The target is 3-hydroxyanthranilate 3,4-dioxygenase from Burkholderia cenocepacia.

Target sequence: MLSYGKPFNFQRWIDEHVHLLKPPVGNQQVWQDSDFIVTVVGGPNRRTDYHDDPLEEFFYQLRGNAYLNLWIDGKRERVELKEGDVFLLPPHVRHSPQRPESGSACLVIERQRPEGTVDGFEWYCDACGERVHRVELQLKSIVNDLPPLFDAFYESEEKRRCPRCGVVHPGKQGRTD

Starting minibinder sequence: MKSLAEQLVEIFKEGEDAAFKAYELIKKNVTTADEAYALHDQLEDKLTDEELQEAFFHWNIAN

Computed backbone of the complex, before any changes:
């Protein structure tokens, strides 16, 4: 049985879903309950957290441009995702996707996490680069599990205080360049 | 009776814990993507882009 249906034209599917590739939701998962998590992500969207995925993430920037802010060897790095680019992100590379363009679309493929693995979400000091805060969880439902953890960081001056230089991280106002 | 959109505008006008209060209100009352898009349309000219992103965090966190 073909539990995920027959092949379909992906560009036509994207065209039919463009009204959902914008705020407030901004993304559409292509198949449900599958081992590959296949999502088309639109814009605009910005975030100040960095994700530590225990597995690989695949990016194919189908329309418009985006970029990933990374931490490589203790330094901020910016990886451009220009229209037409593909990129395979290794496990545990801290990344913060930035999608400034309305009308953009990126194919993102992840895997269901094996039991017992955790994802991490981190914030880094805009002044000195030190890690300010990290939360971990076994991701079961991003929409249910993550917002309370992020809110706990944003609501706490002490969690936002850089342990190295004392500067208080501005939370959602953090650096995205 | 105040609409959901009016309640959200008041939450940000008052300011105290606004992001959290707006997030909880939307999470409780908005259960479908269609509802989220409709509410967002009502608020686009009343809230800043940042306030909108904060309020709808439940719906955009996966981005």
């Amino acid at each position: 049985m073909l539990s995920y249906g027959k092949p379909f034209n992906f560009q036509r599917w994207i065209d039919e879903h463009v009204h959902l590739l914008k705020p407030p939701v901004g993304n559409q998962q292509v198949w449900q309950d599958s081992d590959f998590i296949v999502t088309v992500v639109g814009g605009p969207n910005r975030r100040t957290d960095y994700h530590d995925d225990p597995l690989e993430e695949f990016f194919y920037q189908l329309r418009g441009n985006a970029y990933l802010n990374l931490w490589i060897d203790g330094k901020r790095e910016r990886v451009e995702l220009k229209e037409g680019d593909v990129f395979l992100l290794p496990p545990h590379v801290r990344h913060s996707p930035q999608r400034p363009e309305s009308g953009s679309a990126c194919l993102v493929i992840e895997r269901q996490r094996p039991e017992g693995t955790v994802d991490g979400f981190e914030w880094y000091c805009d002044a000195c680069g030190e890690r300010v805060h990290r939360v971990e969880l076994q991701l079961k439902s991003i929409v249910n599990d993550l917002p309370p953890l992020f809110d706990a960081f944003y609501e706490s001056e002490e969690k936002r205080r850089c342990p190295r230089c004392g500067v208080v991280h501005p939370g959602k106002q953090g650096r995205t360049d | 009776m105040k609409s959901l959109a009016e309640q959200l505008v008041e939450i940000f006008k008052e300011g105290e814990d606004a992001a959290f209060k707006a997030y909880e209100l939307i999470k409780k009352n908005v259960t479908t993507a269609d509802e989220a898009y409709a509410l967002h349309d009502q608020l686009e000219d009343k809230l800043t882009d940042e306030e909108l992103q904060e309020a709808f965090f439940h719906w955009n966190i996966a981005n």

Nothing here is measured: the structures are predictions, and each outcome is judged from the computed interface.

## Mutant 1: His40Tyr + Gln53Asp

With His40Tyr + Gln53Asp, the binder ranks slightly higher than the starting design and becomes the baseline, the design to which the next mutant is compared. In binder helix 3, Tyr40 lies against target Pro23 and Pro24 as histidine did, and proline rings are good partners for an aromatic face. In helix 4, Gln53 hydrogen-bonded to target Asn45 and the backbone of Arg46, whereas Asp53 only grazes target Lys172. These contacts do not explain the small gain, and neither mutation can be credited alone.

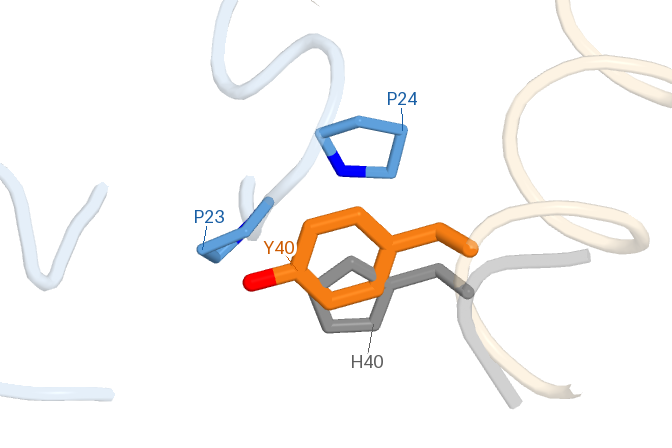
His40Tyr beside target Pro23 and Pro24, with the old side chain in gray, the new one in orange and target residues in blue. Here and below, any dashes link polar atoms that lie close in one sampled model; the text counts only contacts that most of the models share.

## Mutant 2: Asp53Thr + His58Phe

Asp53Thr + His58Phe is predicted to be severely damaging, so the baseline stands. Both original helix 4 residues sit at the fringe of the interface, Asp53 near target Lys172 and His58 near target Val143. The mutant cannot be placed reliably on the target, leaving no new contacts to inspect. Threonine's branched side chain may strain the helix, or histidine's polar ring may be missed.

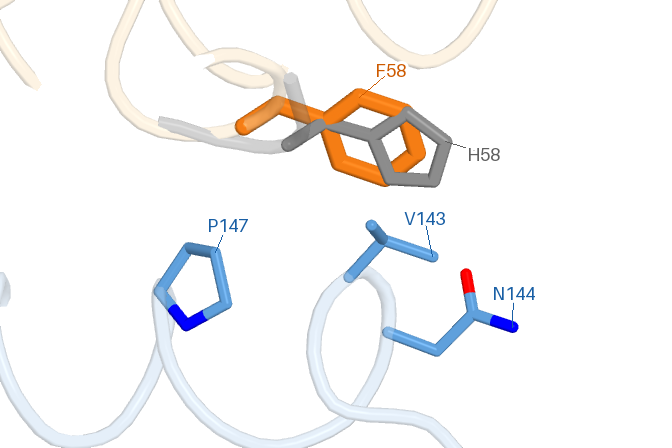
His58Phe with target Val143, Asn144 and Pro147.

## Mutant 3: Asn63Phe

Asn63Phe ranks far lower and is dropped. At the end of the binder's terminal loop, Asn63 hydrogen-bonds to target Asn27 and the backbone of Val25, while its own backbone bonds to target Arg47. Phenylalanine has no side-chain amide to offer and settles elsewhere, against target His51, Glu110 and Ile142. Binder Glu50 also loses its hold on target Gln173. The original site probably suits a compact polar residue better than a bulky ring.

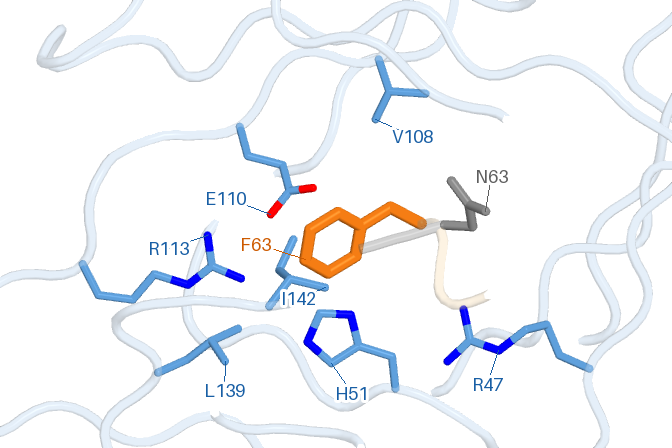
Asn63Phe among target residues including Arg47, His51, Glu110 and Ile142.

## Mutant 4: His58Tyr + Trp59His

Under His58Tyr + Trp59His, the modelled interface deteriorates sharply, and neither mutation is kept. In the baseline's helix 4, Trp59 rests on target Val25 and His58 only brushes target Val143. No trustworthy arrangement emerges for the mutant. A smaller, more polar ring at position 59 plausibly covers valine less well, but the paired change leaves the cause open.

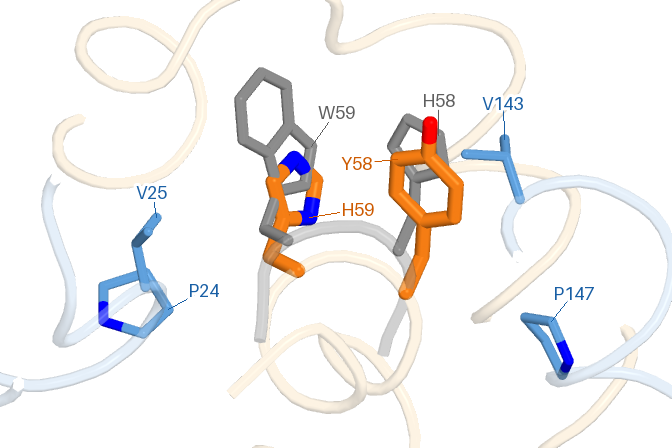
His58Tyr + Trp59His with target Pro24, Val25, Val143 and Pro147.

## Mutant 5: Glu50Asn

Glu50Asn is predicted to be tolerated, ranking about level with the baseline, which stays in place. In helix 4, Asn50 keeps the hydrogen bond to target Gln173 but loses glutamate's packing against it. Elsewhere, binder Asp53 gains a salt bridge to target Lys172, and binder His58 bonds to the backbone of target Val143. The negative charge at position 50 appears dispensable.

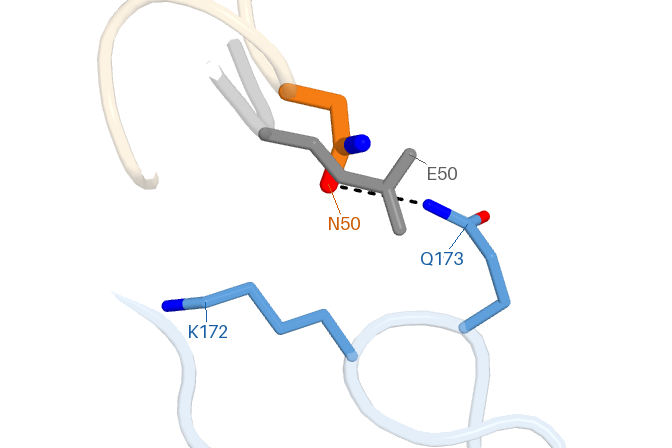
Glu50Asn near target Lys172 and Gln173.

## Mutant 6: Tyr23Ile

Tyr23Ile leaves the ranking essentially unchanged and is not adopted. Tyr23, in binder helix 2, leans on target Pro147, while isoleucine makes only glancing contact with target Lys172. Binder Asp41 gains a salt bridge to target Lys22 and binder His58 a hydrogen bond to target Asp151, but binder Trp59 slips off target Val25. Gains and losses may cancel, and the aromatic ring at position 23 seems unnecessary.

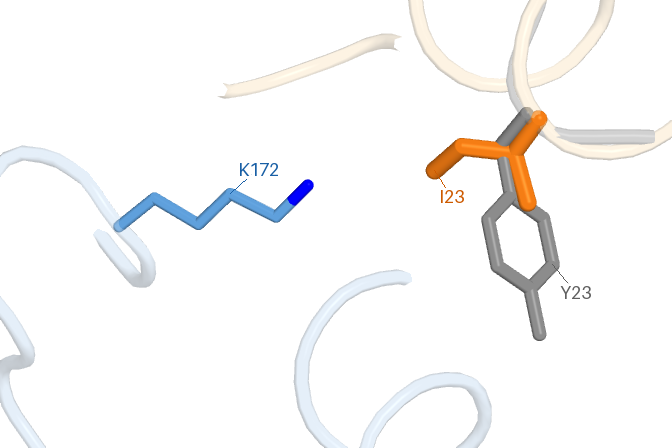
Tyr23Ile and target Lys172, with the old binder overlaid on the new pose.

## Mutant 7: Ile61Pro

Ile61Pro ranks lower, so isoleucine stays. From the binder's terminal loop, Ile61 reaches a hydrophobic patch formed by target Leu146 and Pro147. Proline contacts target Val25 and Ile142 instead, and binder Tyr37 loses its packing and hydrogen bond with target Lys22. New salt bridges elsewhere do not rescue the design. Proline's short, rigid ring may redirect the loop away from a patch that isoleucine fits well.

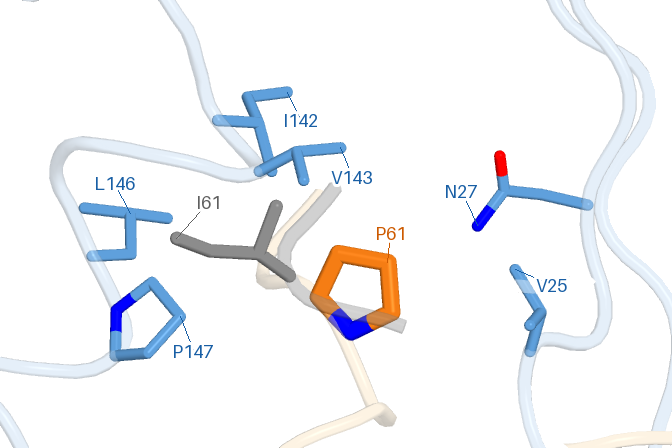
Ile61Pro with target residues including Val25, Ile142, Leu146 and Pro147.

## Mutant 8: Tyr23Lys

With Tyr23Lys, the modelled interface improves, and this mutant becomes the baseline. Tyrosine's contact with target Pro147 gives way to salt bridges from lysine to target Asp151 and Glu155. These acids lie one helical turn apart, within reach of a single long, positive side chain. Binder His58 also gains packing against target Pro147 and a hydrogen bond to target Asp151. Since Tyr23Ile brings similar His58 contacts without a benefit, charge pairing is the likelier explanation.

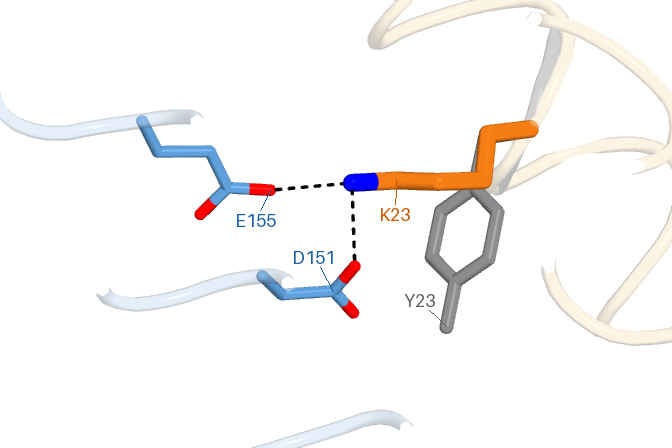
Tyr23Lys with target Asp151 and Glu155, the old binder overlaid on the new pose.

## Mutant 9: Phe57Leu

Phe57Leu is predicted to be advantageous and is carried into the baseline. In helix 4, Phe57 touches target Phe150, Tyr154 and Lys172. Leucine gives up Phe150 but keeps the others, and binder Asp53 now forms a salt bridge with target Lys172. A smaller hydrophobic residue that favors helices may let this charged pair approach more closely.

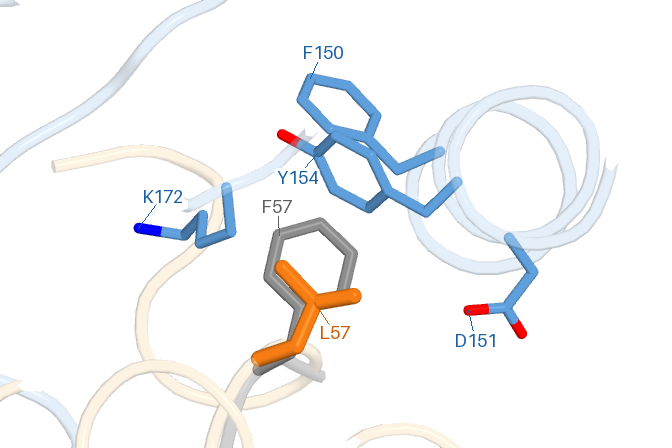
Phe57Leu among target Phe150, Asp151, Tyr154 and Lys172.

## Mutant 10: Phe56Val

Phe56Val ranks far below the baseline and is discarded. Phe56, in helix 4, presses its ring against target Pro24, and with valine the complex has no dependable predicted arrangement. Valine is probably too short to cover the proline, and it is also less suited to a helix. Trimming a hydrophobic residue can thus have opposite effects at adjacent positions.

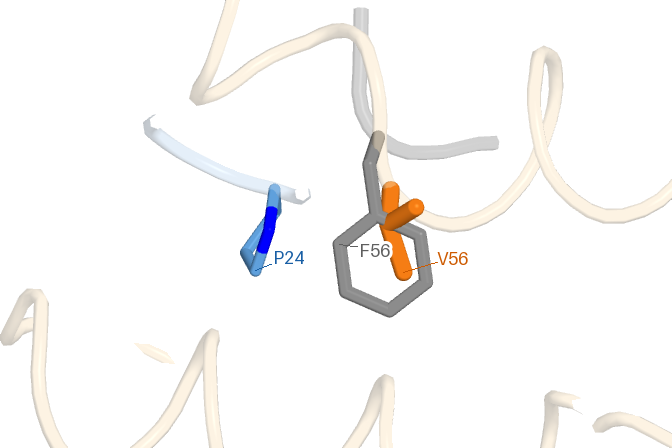
Phe56Val beside target Pro24.

## Mutant 11: Trp59Val

Trp59Val makes the modelled interface deteriorate greatly, and the baseline keeps tryptophan. Trp59 spans target Pro24 and Val25, whereas valine reaches only Pro24. The hydrogen bond from binder Tyr37 to the backbone of target Lys22 disappears, as does the salt bridge from binder Asp53 to target Lys172. This mutation isolates position 59 and suggests that the broad indole ring helps seat the binder on the target loop.

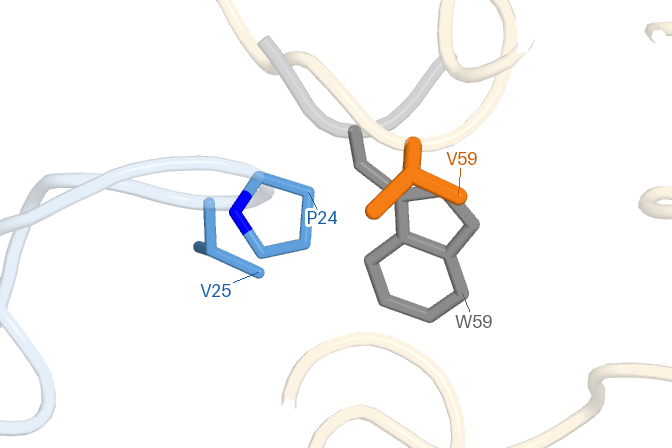
Trp59Val with target Pro24 and Val25.

## Mutant 12: Glu54Gln

Glu54Gln ranks about the same, leaving the baseline as it is. Glu54, in helix 4, hydrogen-bonds to target Gln173, which the neutral glutamine scarcely reaches. The backbone of binder Asn63 also loses its bond to target Arg47. The bond to Gln173 may be worth little, as is common when water can substitute for a polar partner.

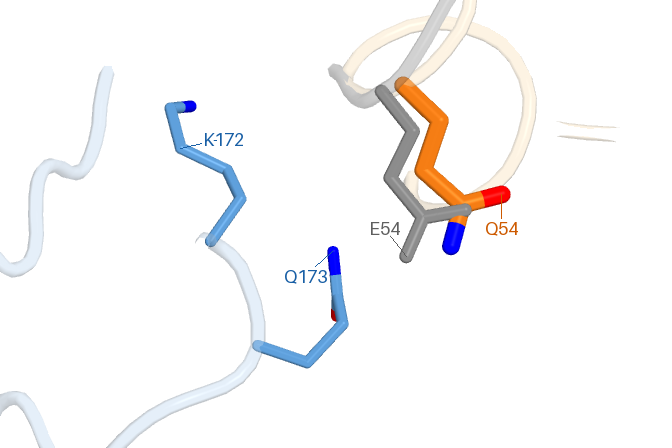
Glu54Gln near target Lys172 and Gln173.

## Mutant 13: Glu54Ser

Glu54Ser is predicted to be tolerated but brings no clear gain, so it is not retained. Serine likewise gives up the hydrogen bond to target Gln173, reinforcing the inference that position 54 is permissive. Binder Ala62 gains contact with target Val143 and Pro147, while binder Asn63 loses its bonds to target Val25 and Asn27. The large penalty for Asn63Phe therefore probably involves more than losing those bonds.

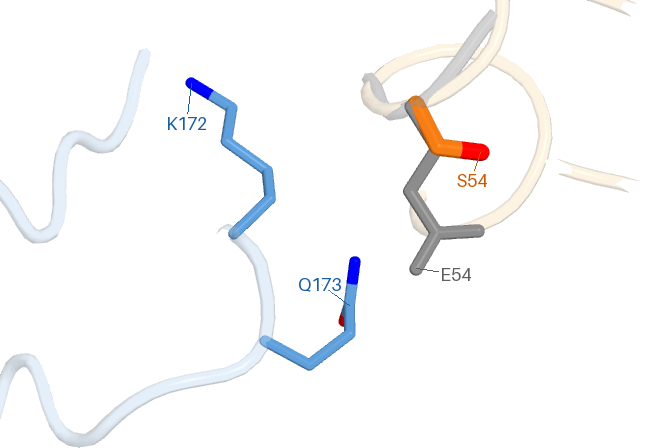
Glu54Ser near target Lys172 and Gln173.

## Mutant 14: Asn60Ser

After Asn60Ser, the modelled interface neither improves nor deteriorates appreciably, and the baseline holds. At the end of helix 4, both asparagine and serine merely skim the target around Pro24 and Asn45, so there is probably little to lose. Binder Asp53 gains a salt bridge to target Arg46 without lifting the ranking.

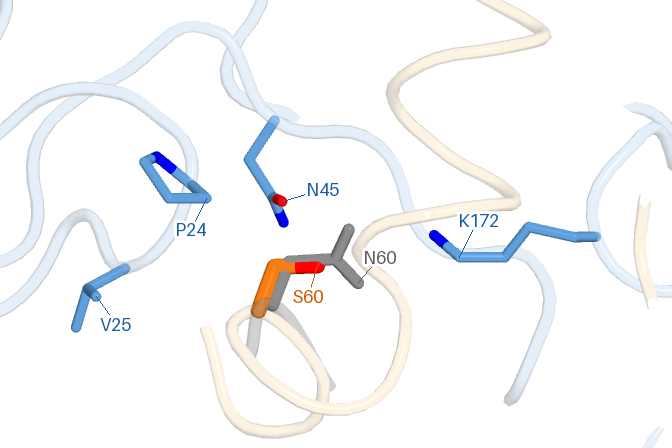
Asn60Ser with target Pro24, Val25, Asn45 and Lys172.

## Mutant 15: His58Tyr + Trp59Tyr

His58Tyr + Trp59Tyr is predicted to be strongly damaging and is rejected. Like histidine, Tyr58 contacts target Pro147 and hydrogen-bonds to target Asp151. Like tryptophan, Tyr59 lies on target Pro24 and Val25. The local contacts therefore do not explain so large a drop. Farther away, binder Asp53 and Glu54 lose their polar links to target Lys172 and Gln173, which may reflect a shift of helix 4. Neither tyrosine can be blamed alone.

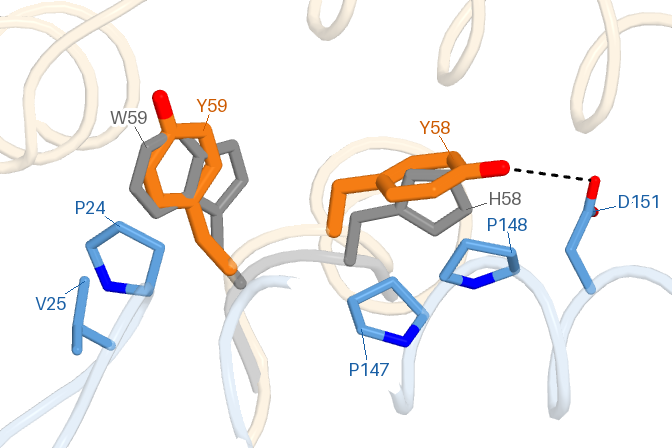
His58Tyr + Trp59Tyr with target Pro24, Val25, Pro147, Pro148 and Asp151.

## The resulting design

The best design is mutant 9, which carries Tyr23Lys + His40Tyr + Gln53Asp + Phe57Leu. It ranks far higher than the starting binder, and its interface is predicted with confidence.

Final sequence: MKSLAEQLVEIFKEGEDAAFKAKELIKKNVTTADEAYALYDQLEDKLTDEELDEAFLHWNIAN

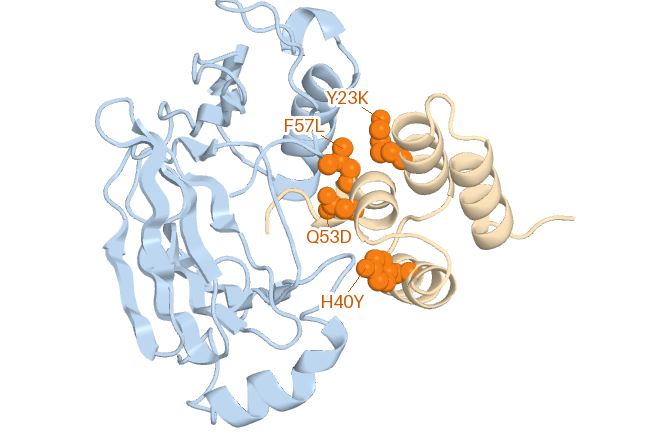
The whole final complex, with the target in pale blue, the binder in pale orange and the side chains that differ from the start as orange spheres.

## What this target wants from a binder

The predictions favor aromatic cover for the target stretch from Leu20 to Gly26. Binder Tyr37, never mutated, lies along it and hydrogen-bonds to its backbone, while binder Tyr40, Phe56 and Trp59 together cover target Pro23 to Val25. Along the target helix from Leu146 to Glu155, they favor a positive residue at binder position 23 to meet the acids, leucine over phenylalanine at 57, and a hydrophobic side chain such as isoleucine at 61. A compact polar residue appears to suit binder position 63, while positions 50, 54 and 60 accept the polar alternatives tried.

The changes to avoid in the binder, according to the models, are valine at 56 or 59, proline at 61 and phenylalanine at 63. Larger rings in place of binder His58 also deserve caution: every mutant carrying one ranks far lower, although each has a second mutation that could be responsible.